Researcher: The target is the reverse transcriptase zinc-binding domain-containing protein from Cuscuta epithymum.

Target sequence: MDRACTFCYTHIETVAHLFFQCPNTGKIWNEICLWLGVKQHITTLAAAVKCFKKFYAGARIKSKAVRIAMCCTVHTIWKARNKLVFEKKATPSNEIFLQIKLLTYKVLYSLYPPDFITF

Starting minibinder: SKEEIEKLRKFVEENYDPDELSAVILFILLLTFEYAFFATDENKIAERKADDFLELLEEALAKSMKAPDPDAYAPEFRARIDEILAEN

Folding the sequences together gives this model.
Amino acid sequence: MDRACTFCYTHIETVAHLFFQCPNTGKIWNEICLWLGVKQHITTLAAAVKCFKKFYAGARIKSKAVRIAMCCTVHTIWKARNKLVFEKKATPSNEIFLQIKLLTYKVLYSLYPPDFITF
Amino acid sequence: SKEEIEKLRKFVEENYDPDELSAVILFILLLTFEYAFFATDENKIAERKADDFLELLEEALAKSMKAPDPDAYAPEFRARIDEILAEN
């Protein structure tokens, strides 16, 4: 059964809406993009993959960090959605942003020596 | 890159409950973008794997949005990750 988006209640919950097009998650994406210096607008998972293949490919640590931060953003939004749906507990947006940053660094430290992580 | 994939697998396994679909989704996300990085005209295997992981990711998210217990799908999607990794 299709349901309304748990964050905005004005659209049917789809992958594209929940993660990219909802005004509530757009605020989170704006903060992440400012943090990372990302200028591109992304509206679907497929568009994200195309964008990052075009603009953030390569072995540079910054490009890897952007790709990982994107993954962490989608994951953290999904966890926040599930907490609201199944536990009735809203996660404040500033906490979501902090969780994304912390998870991003945690993944990067699993891949690189600590001295290489400087953003 | 194969070394990086193993590090990512170990990270997810050490930090998350394997019975949580959200952990499986994180691994699919990381794999999707890792293989998209390796996808070139000369590396068609990586391009195919990136496409397969993206398709799997969208399926896992869509299925879990409609499920009363999304974590019940975790074993299925873990197995499908391994199938894609084994592709030639």

Modeller: All structures and binding outcomes here are computed predictions, not measurements.

Researcher: What do T32→E, L54→A and L61→I do together in the binder?

Modeller: Predicted affinity decreases sharply. In helix 3, L54 lies against target L45, A46 and V49, and the shorter alanine loses all three. I61 keeps leucine's partners, while position 32 only grazes the target either way. Lost hydrophobic cover at 54 is a plausible cause, though it isn't isolated.

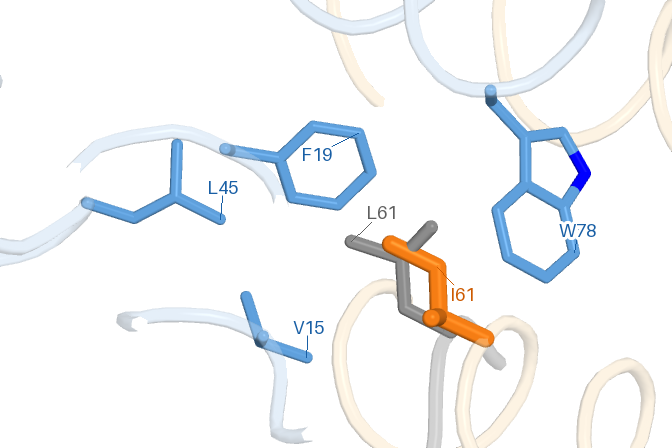
L61→I beside target V15, F19, L45 and W78, with the old side chain gray, the new one orange and target residues blue. Here and below, any dashes link polar atoms that lie close in one sampled model; the discussion ignores those that don't recur across predictions.

Researcher: And L8→H, L26→G and S64→P?

Modeller: There is a large decrease in predicted affinity, with no reliable placement of the binder. In the parent sequence, these positions touch target L111, H75 and W78, respectively. Glycine and proline may unsettle helices 2 and 3, while histidine makes a nonpolar contact more polar.

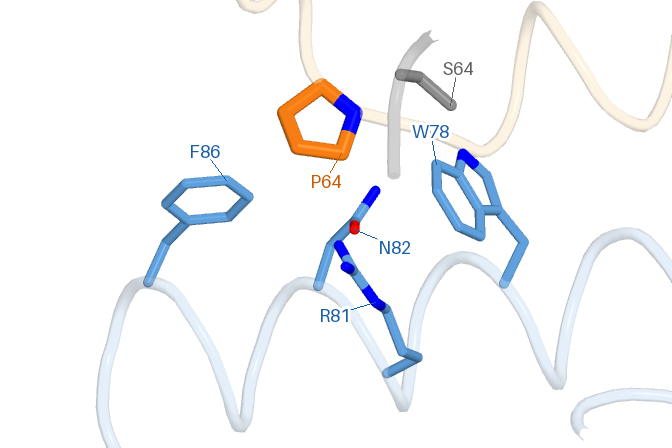
S64→P laid onto the parent's pose, near target W78, R81, N82 and F86.

Researcher: What about L54→H alone?

Modeller: Predicted affinity increases, and this becomes the parent sequence. Histidine stays against target L45 and A46 but gives up V49. Its ring may cover that patch while tolerating water better than leucine. The contacts don't explain the gain, since binder I25 and F33 also lose touch with target W78 and A48, respectively.

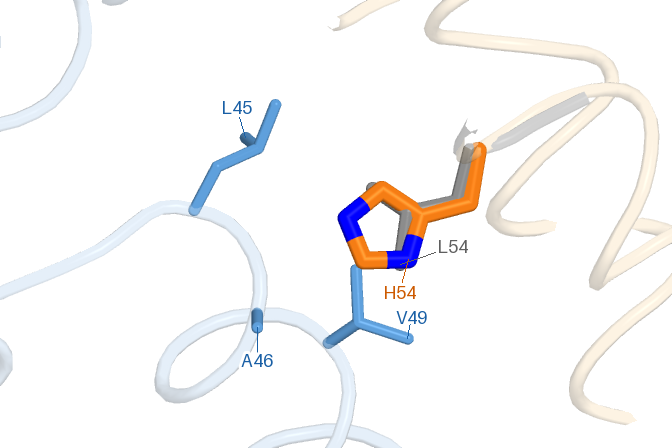
L54→H beside target L45, A46 and V49.

Researcher: How does F33→M fare?

Modeller: It decreases predicted affinity. F33, in helix 2, sits among target V49, F52, M70 and C71. Methionine keeps those neighbours and adds target R67, so I infer that a rigid aromatic ring fits this hydrophobic site better than a flexible chain.

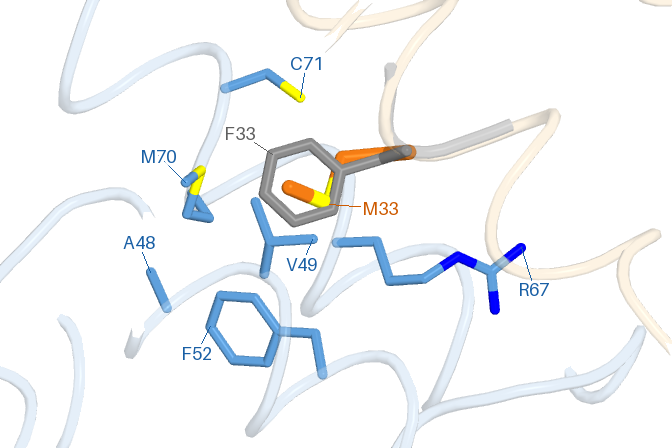
F33→M among target A48, V49, F52, R67, M70 and C71.

Researcher: And A67→S, in the loop after helix 3?

Modeller: Predicted affinity decreases. Both side chains only brush target F86, and binder I25 regains target W78, so the contacts offer no explanation.

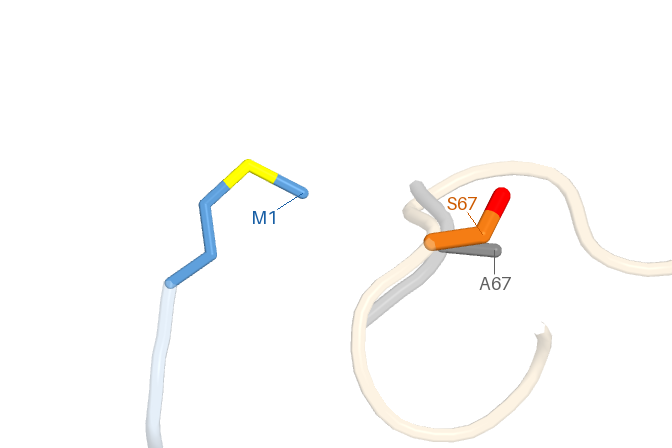
A67→S near target M1.

Researcher: What happens with K7→F, E34→G and L57→R?

Modeller: Predicted affinity decreases steeply, and the binder's position becomes uncertain. In the parent, K7 rests on target L111, E34 skims target K64 and R67, and L57 meets target L45. A charge against that leucine could be costly, as could glycine within helix 2.

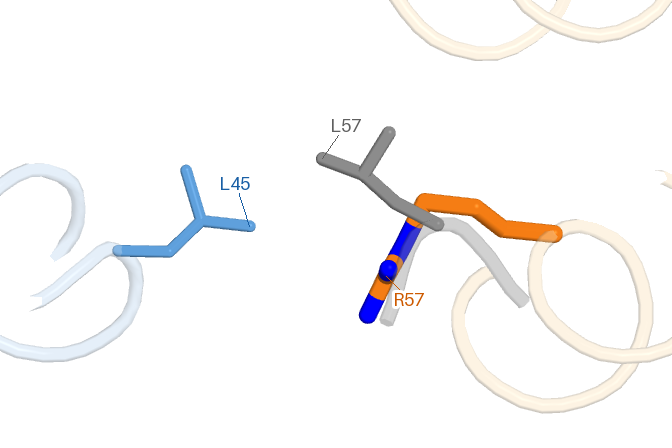
L57→R laid onto the parent's pose, beside target L45.

Researcher: What about D71→N, in helix 4?

Modeller: The mutant shows a large decrease in predicted affinity. Neither residue holds a steady target contact, yet the pose shifts and binder F33 loses target M70. The aspartate may support the binder's own structure, but the contacts can't tell us.

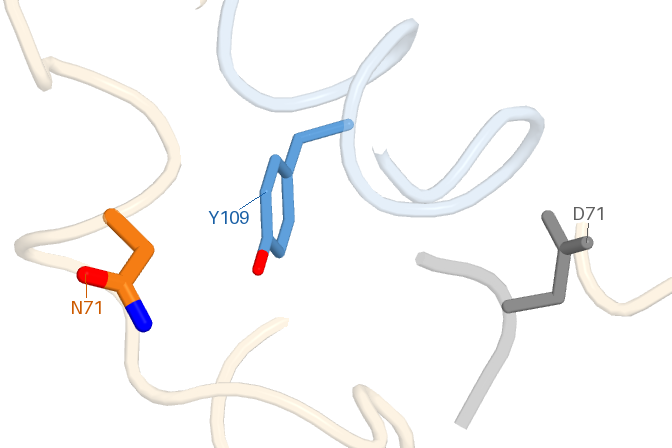
D71→N near target Y109, with the old binder laid onto the new pose.

Researcher: And S22→N, F37→Y and L57→P?

Modeller: Predicted affinity decreases greatly, with no dependable model of the complex. The parent's S22 meets target H75 and K79, and its F37 meets target F52, K53, A57 and R67. Proline is my main suspect, since it replaces the leucine facing target L45 and can break helix 3.

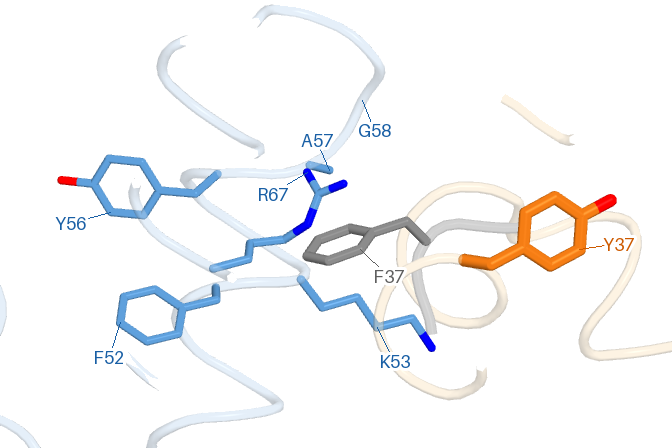
F37→Y laid onto the parent's pose, near target F52, K53, A57 and R67.

Researcher: How about E4→M, F37→R and P68→K?

Modeller: Together they increase predicted affinity, and all three enter the parent sequence. In helix 1, position 4 trades a salt bridge with target K64 for nonpolar contact with target L111 and Y112, and binder K7 now hydrogen-bonds to that leucine's backbone. R37 keeps target A57 and R67, despite the like charge, but loses F52 and K53. Position 68 stays peripheral. Methionine's packing may outweigh the repulsion, but no change can be credited alone.

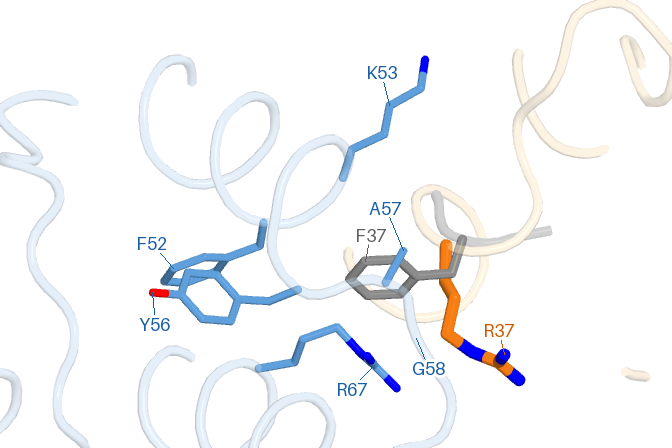
F37→R near target F52, K53, A57 and R67.

Researcher: What does S64→E do?

Modeller: Predicted affinity decreases sharply. Glutamate keeps serine's contact with target W78 and adds a hydrogen bond to it, but binder S22, L26 and F33 lose target K79, C71 and M70, respectively. A longer, charged side chain here may disturb how helix 2 sits.

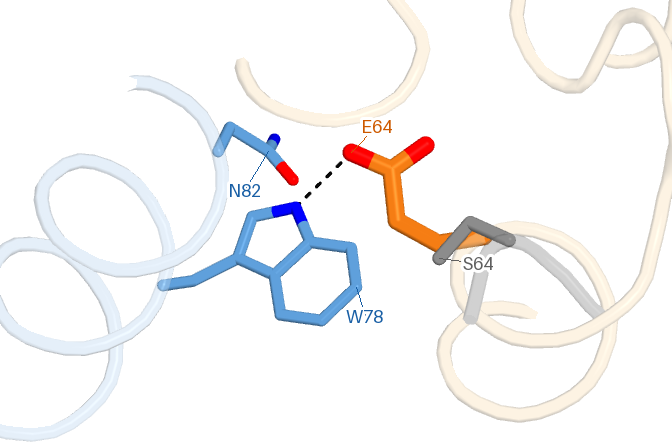
S64→E beside target W78 and N82.

Researcher: And L8→I, S64→A and A79→K?

Modeller: Predicted affinity is essentially unchanged, so the parent stays. I8 still touches target L111, A64 still touches target W78, and position 79 stays off the interface. Serine's hydroxyl seems dispensable, suggesting that smallness matters more at 64.

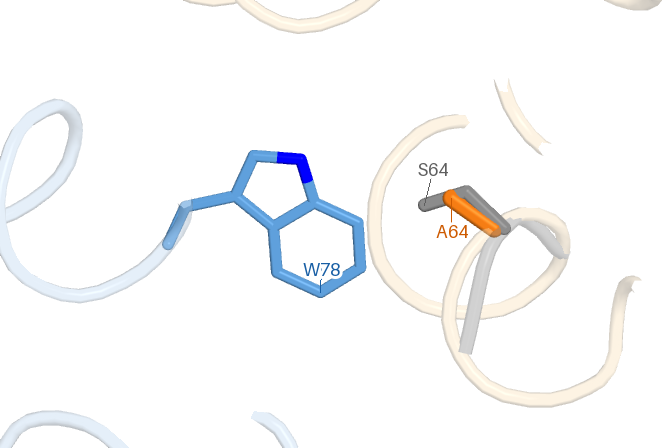
S64→A beside target W78.

Researcher: What about A39→N, in the loop after helix 2?

Modeller: It leaves predicted affinity about level and isn't kept. Either residue only grazes target K53. Binder E47 gains a salt bridge to that lysine, while binder L26 and R37 lose target C71 and A57, perhaps offsetting it.

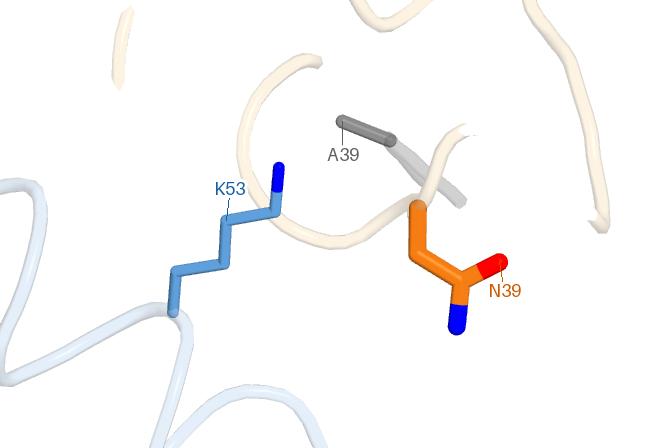
A39→N near target K53.

Researcher: How do L8→I, L29→W and S64→Y fare?

Modeller: A large decrease in predicted affinity follows, and the binder can't be placed with confidence. The parent's L29 nestles against target C71, V74 and H75, where tryptophan may be too bulky. Tyrosine could likewise crowd target W78. I8 is less suspect, having been tolerated in another combination.

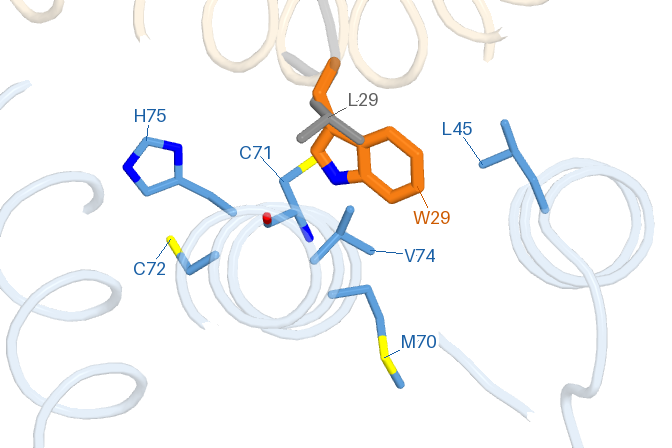
L29→W laid onto the parent's pose, near target C71, V74 and H75.

Researcher: And Y16→E, A36→L and M65→Y?

Modeller: Predicted affinity decreases greatly. Position 16 loses its faint contacts, while L36 settles against target K53. Y65 keeps methionine's packing with target E13, T14, V15, L18 and W78, but swaps a backbone hydrogen bond with target R81 for a bond to V15's backbone. The pose shifts, possibly to accommodate the larger side chains.

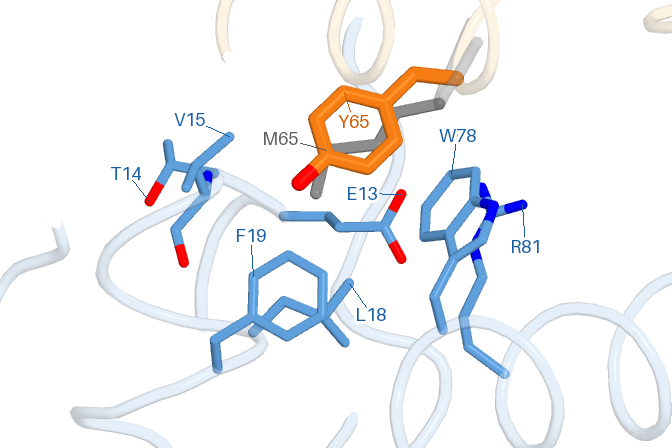
M65→Y among target E13, T14, V15, L18, W78 and R81.

Researcher: What does S22→N do by itself?

Modeller: Predicted affinity holds about steady, and the parent stays. Asparagine keeps the backbone hydrogen bond to target H75 and the contact with K79, adding hydrogen bonds to target W78 and N82. These may merely replace bonds to water. The tolerance also suggests that N22 wasn't the main trouble in the P57 mutant.

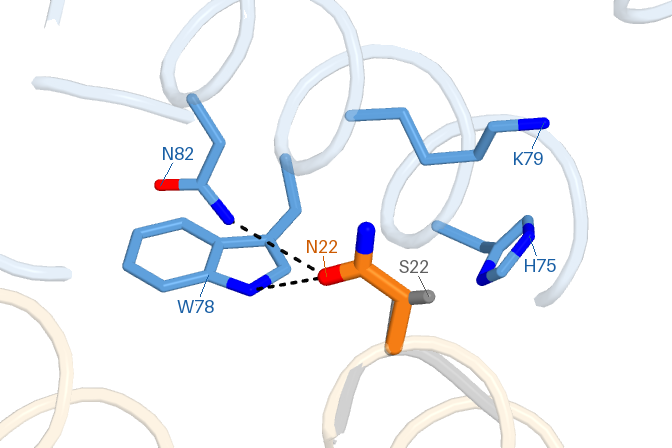
S22→N beside target H75, W78, K79 and N82.

Researcher: And S22→N combined with R37→V and M65→Y?

Modeller: That brings a steep decrease in predicted affinity. N22 now only skims the target, and V37 keeps target A57 and R67 without the repulsion. Y65 leaves target E13, T14, V15 and L18, lying against R3, W78 and R81 instead. Both Y65 mutants fare poorly, hinting that flexible methionine fits better, though tyrosine is never tried alone.

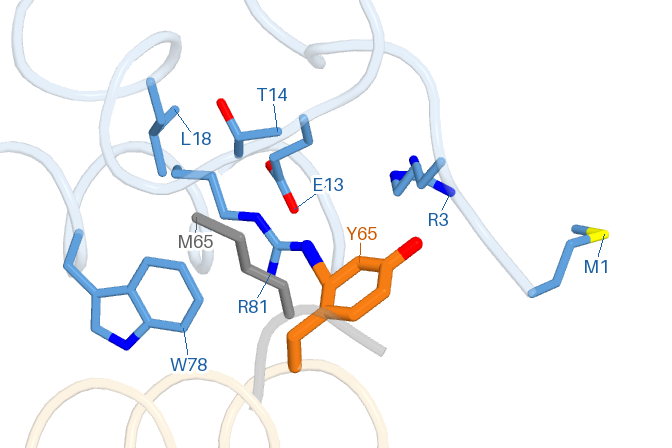
M65→Y near target R3, E13, T14, L18, W78 and R81.

Researcher: What about M4→E, R37→F and H54→L?

Modeller: Predicted affinity decreases. These restore the starting residues: F37 regains target F52, L54 regains target V49, and E4 pairs with target K64 instead of covering L111 and Y112. Binder K7 also loses its hydrogen bond. Since K68 remains, it seems insufficient to explain the parent's advantage.

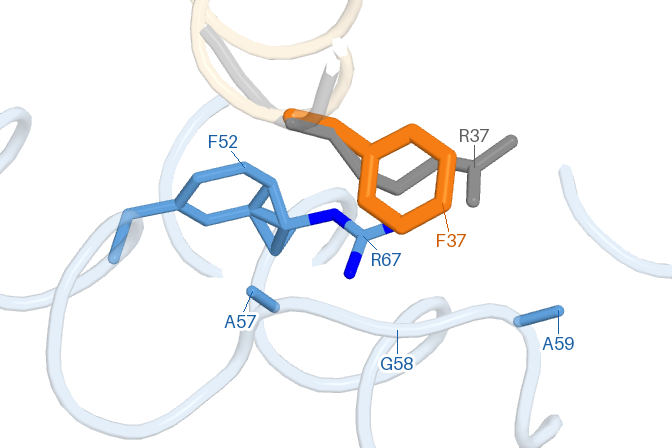
R37→F near target F52, A57, G58 and R67.

Researcher: And F38→Q?

Modeller: There is no appreciable difference in predicted affinity, so it isn't carried forward. Neither side chain makes steady target contact, which probably explains the tolerance.

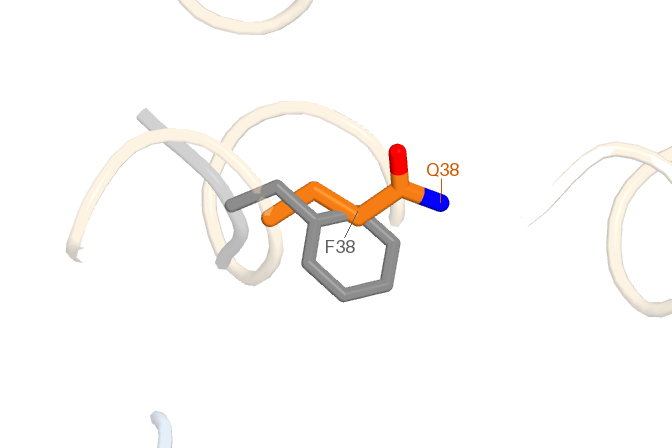
F38→Q, with no target residue close enough to draw.

Researcher: Which design comes out best overall?

Modeller: The one carrying E4→M, F37→R, L54→H and P68→K. Its predicted affinity is far higher than the starting design's, and its interface is modelled with confidence.

Final sequence: SKEMIEKLRKFVEENYDPDELSAVILFILLLTFEYARFATDENKIAERKADDFHELLEEALAKSMKAKDPDAYAPEFRARIDEILAEN

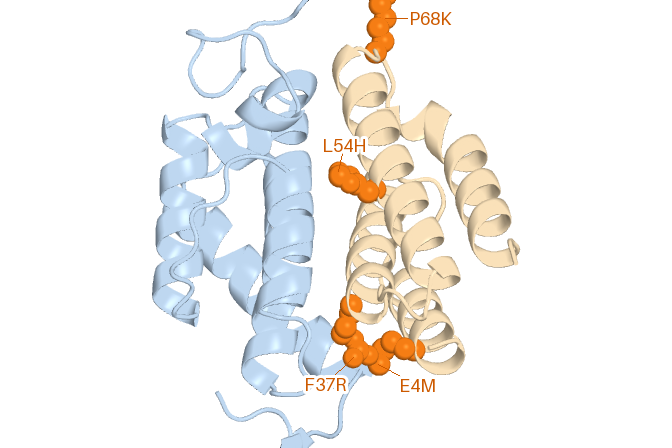
The final complex, with the target pale blue, the binder pale orange and side chains that differ from the start as orange spheres.

Researcher: What does this target want from a binder?

Modeller: The predictions favor a largely hydrophobic face across three helices. In helix 1, binder M4 and L8 cover target L111, and F11 covers target V107. In helix 2, binder L26, L29 and L30 gather around target C71, with an aromatic ring preferred at 33 beside target F52. In helix 3, they favor histidine over leucine at 54 and nonpolar L57 against target L45, with binder L61, a small residue at 64 and M65 around target W78. Several of these preferences rest on contacts or combined changes only.

They also favor keeping binder A67 and D71, for unclear reasons, while 22, 38 and 39 tolerate the polar replacements tried. Avoid glutamate at 64, and be wary of helical proline or glycine, charge at 57, and bulky rings at 29, 64 or 65. Added hydrogen bonds don't reliably increase predicted affinity here.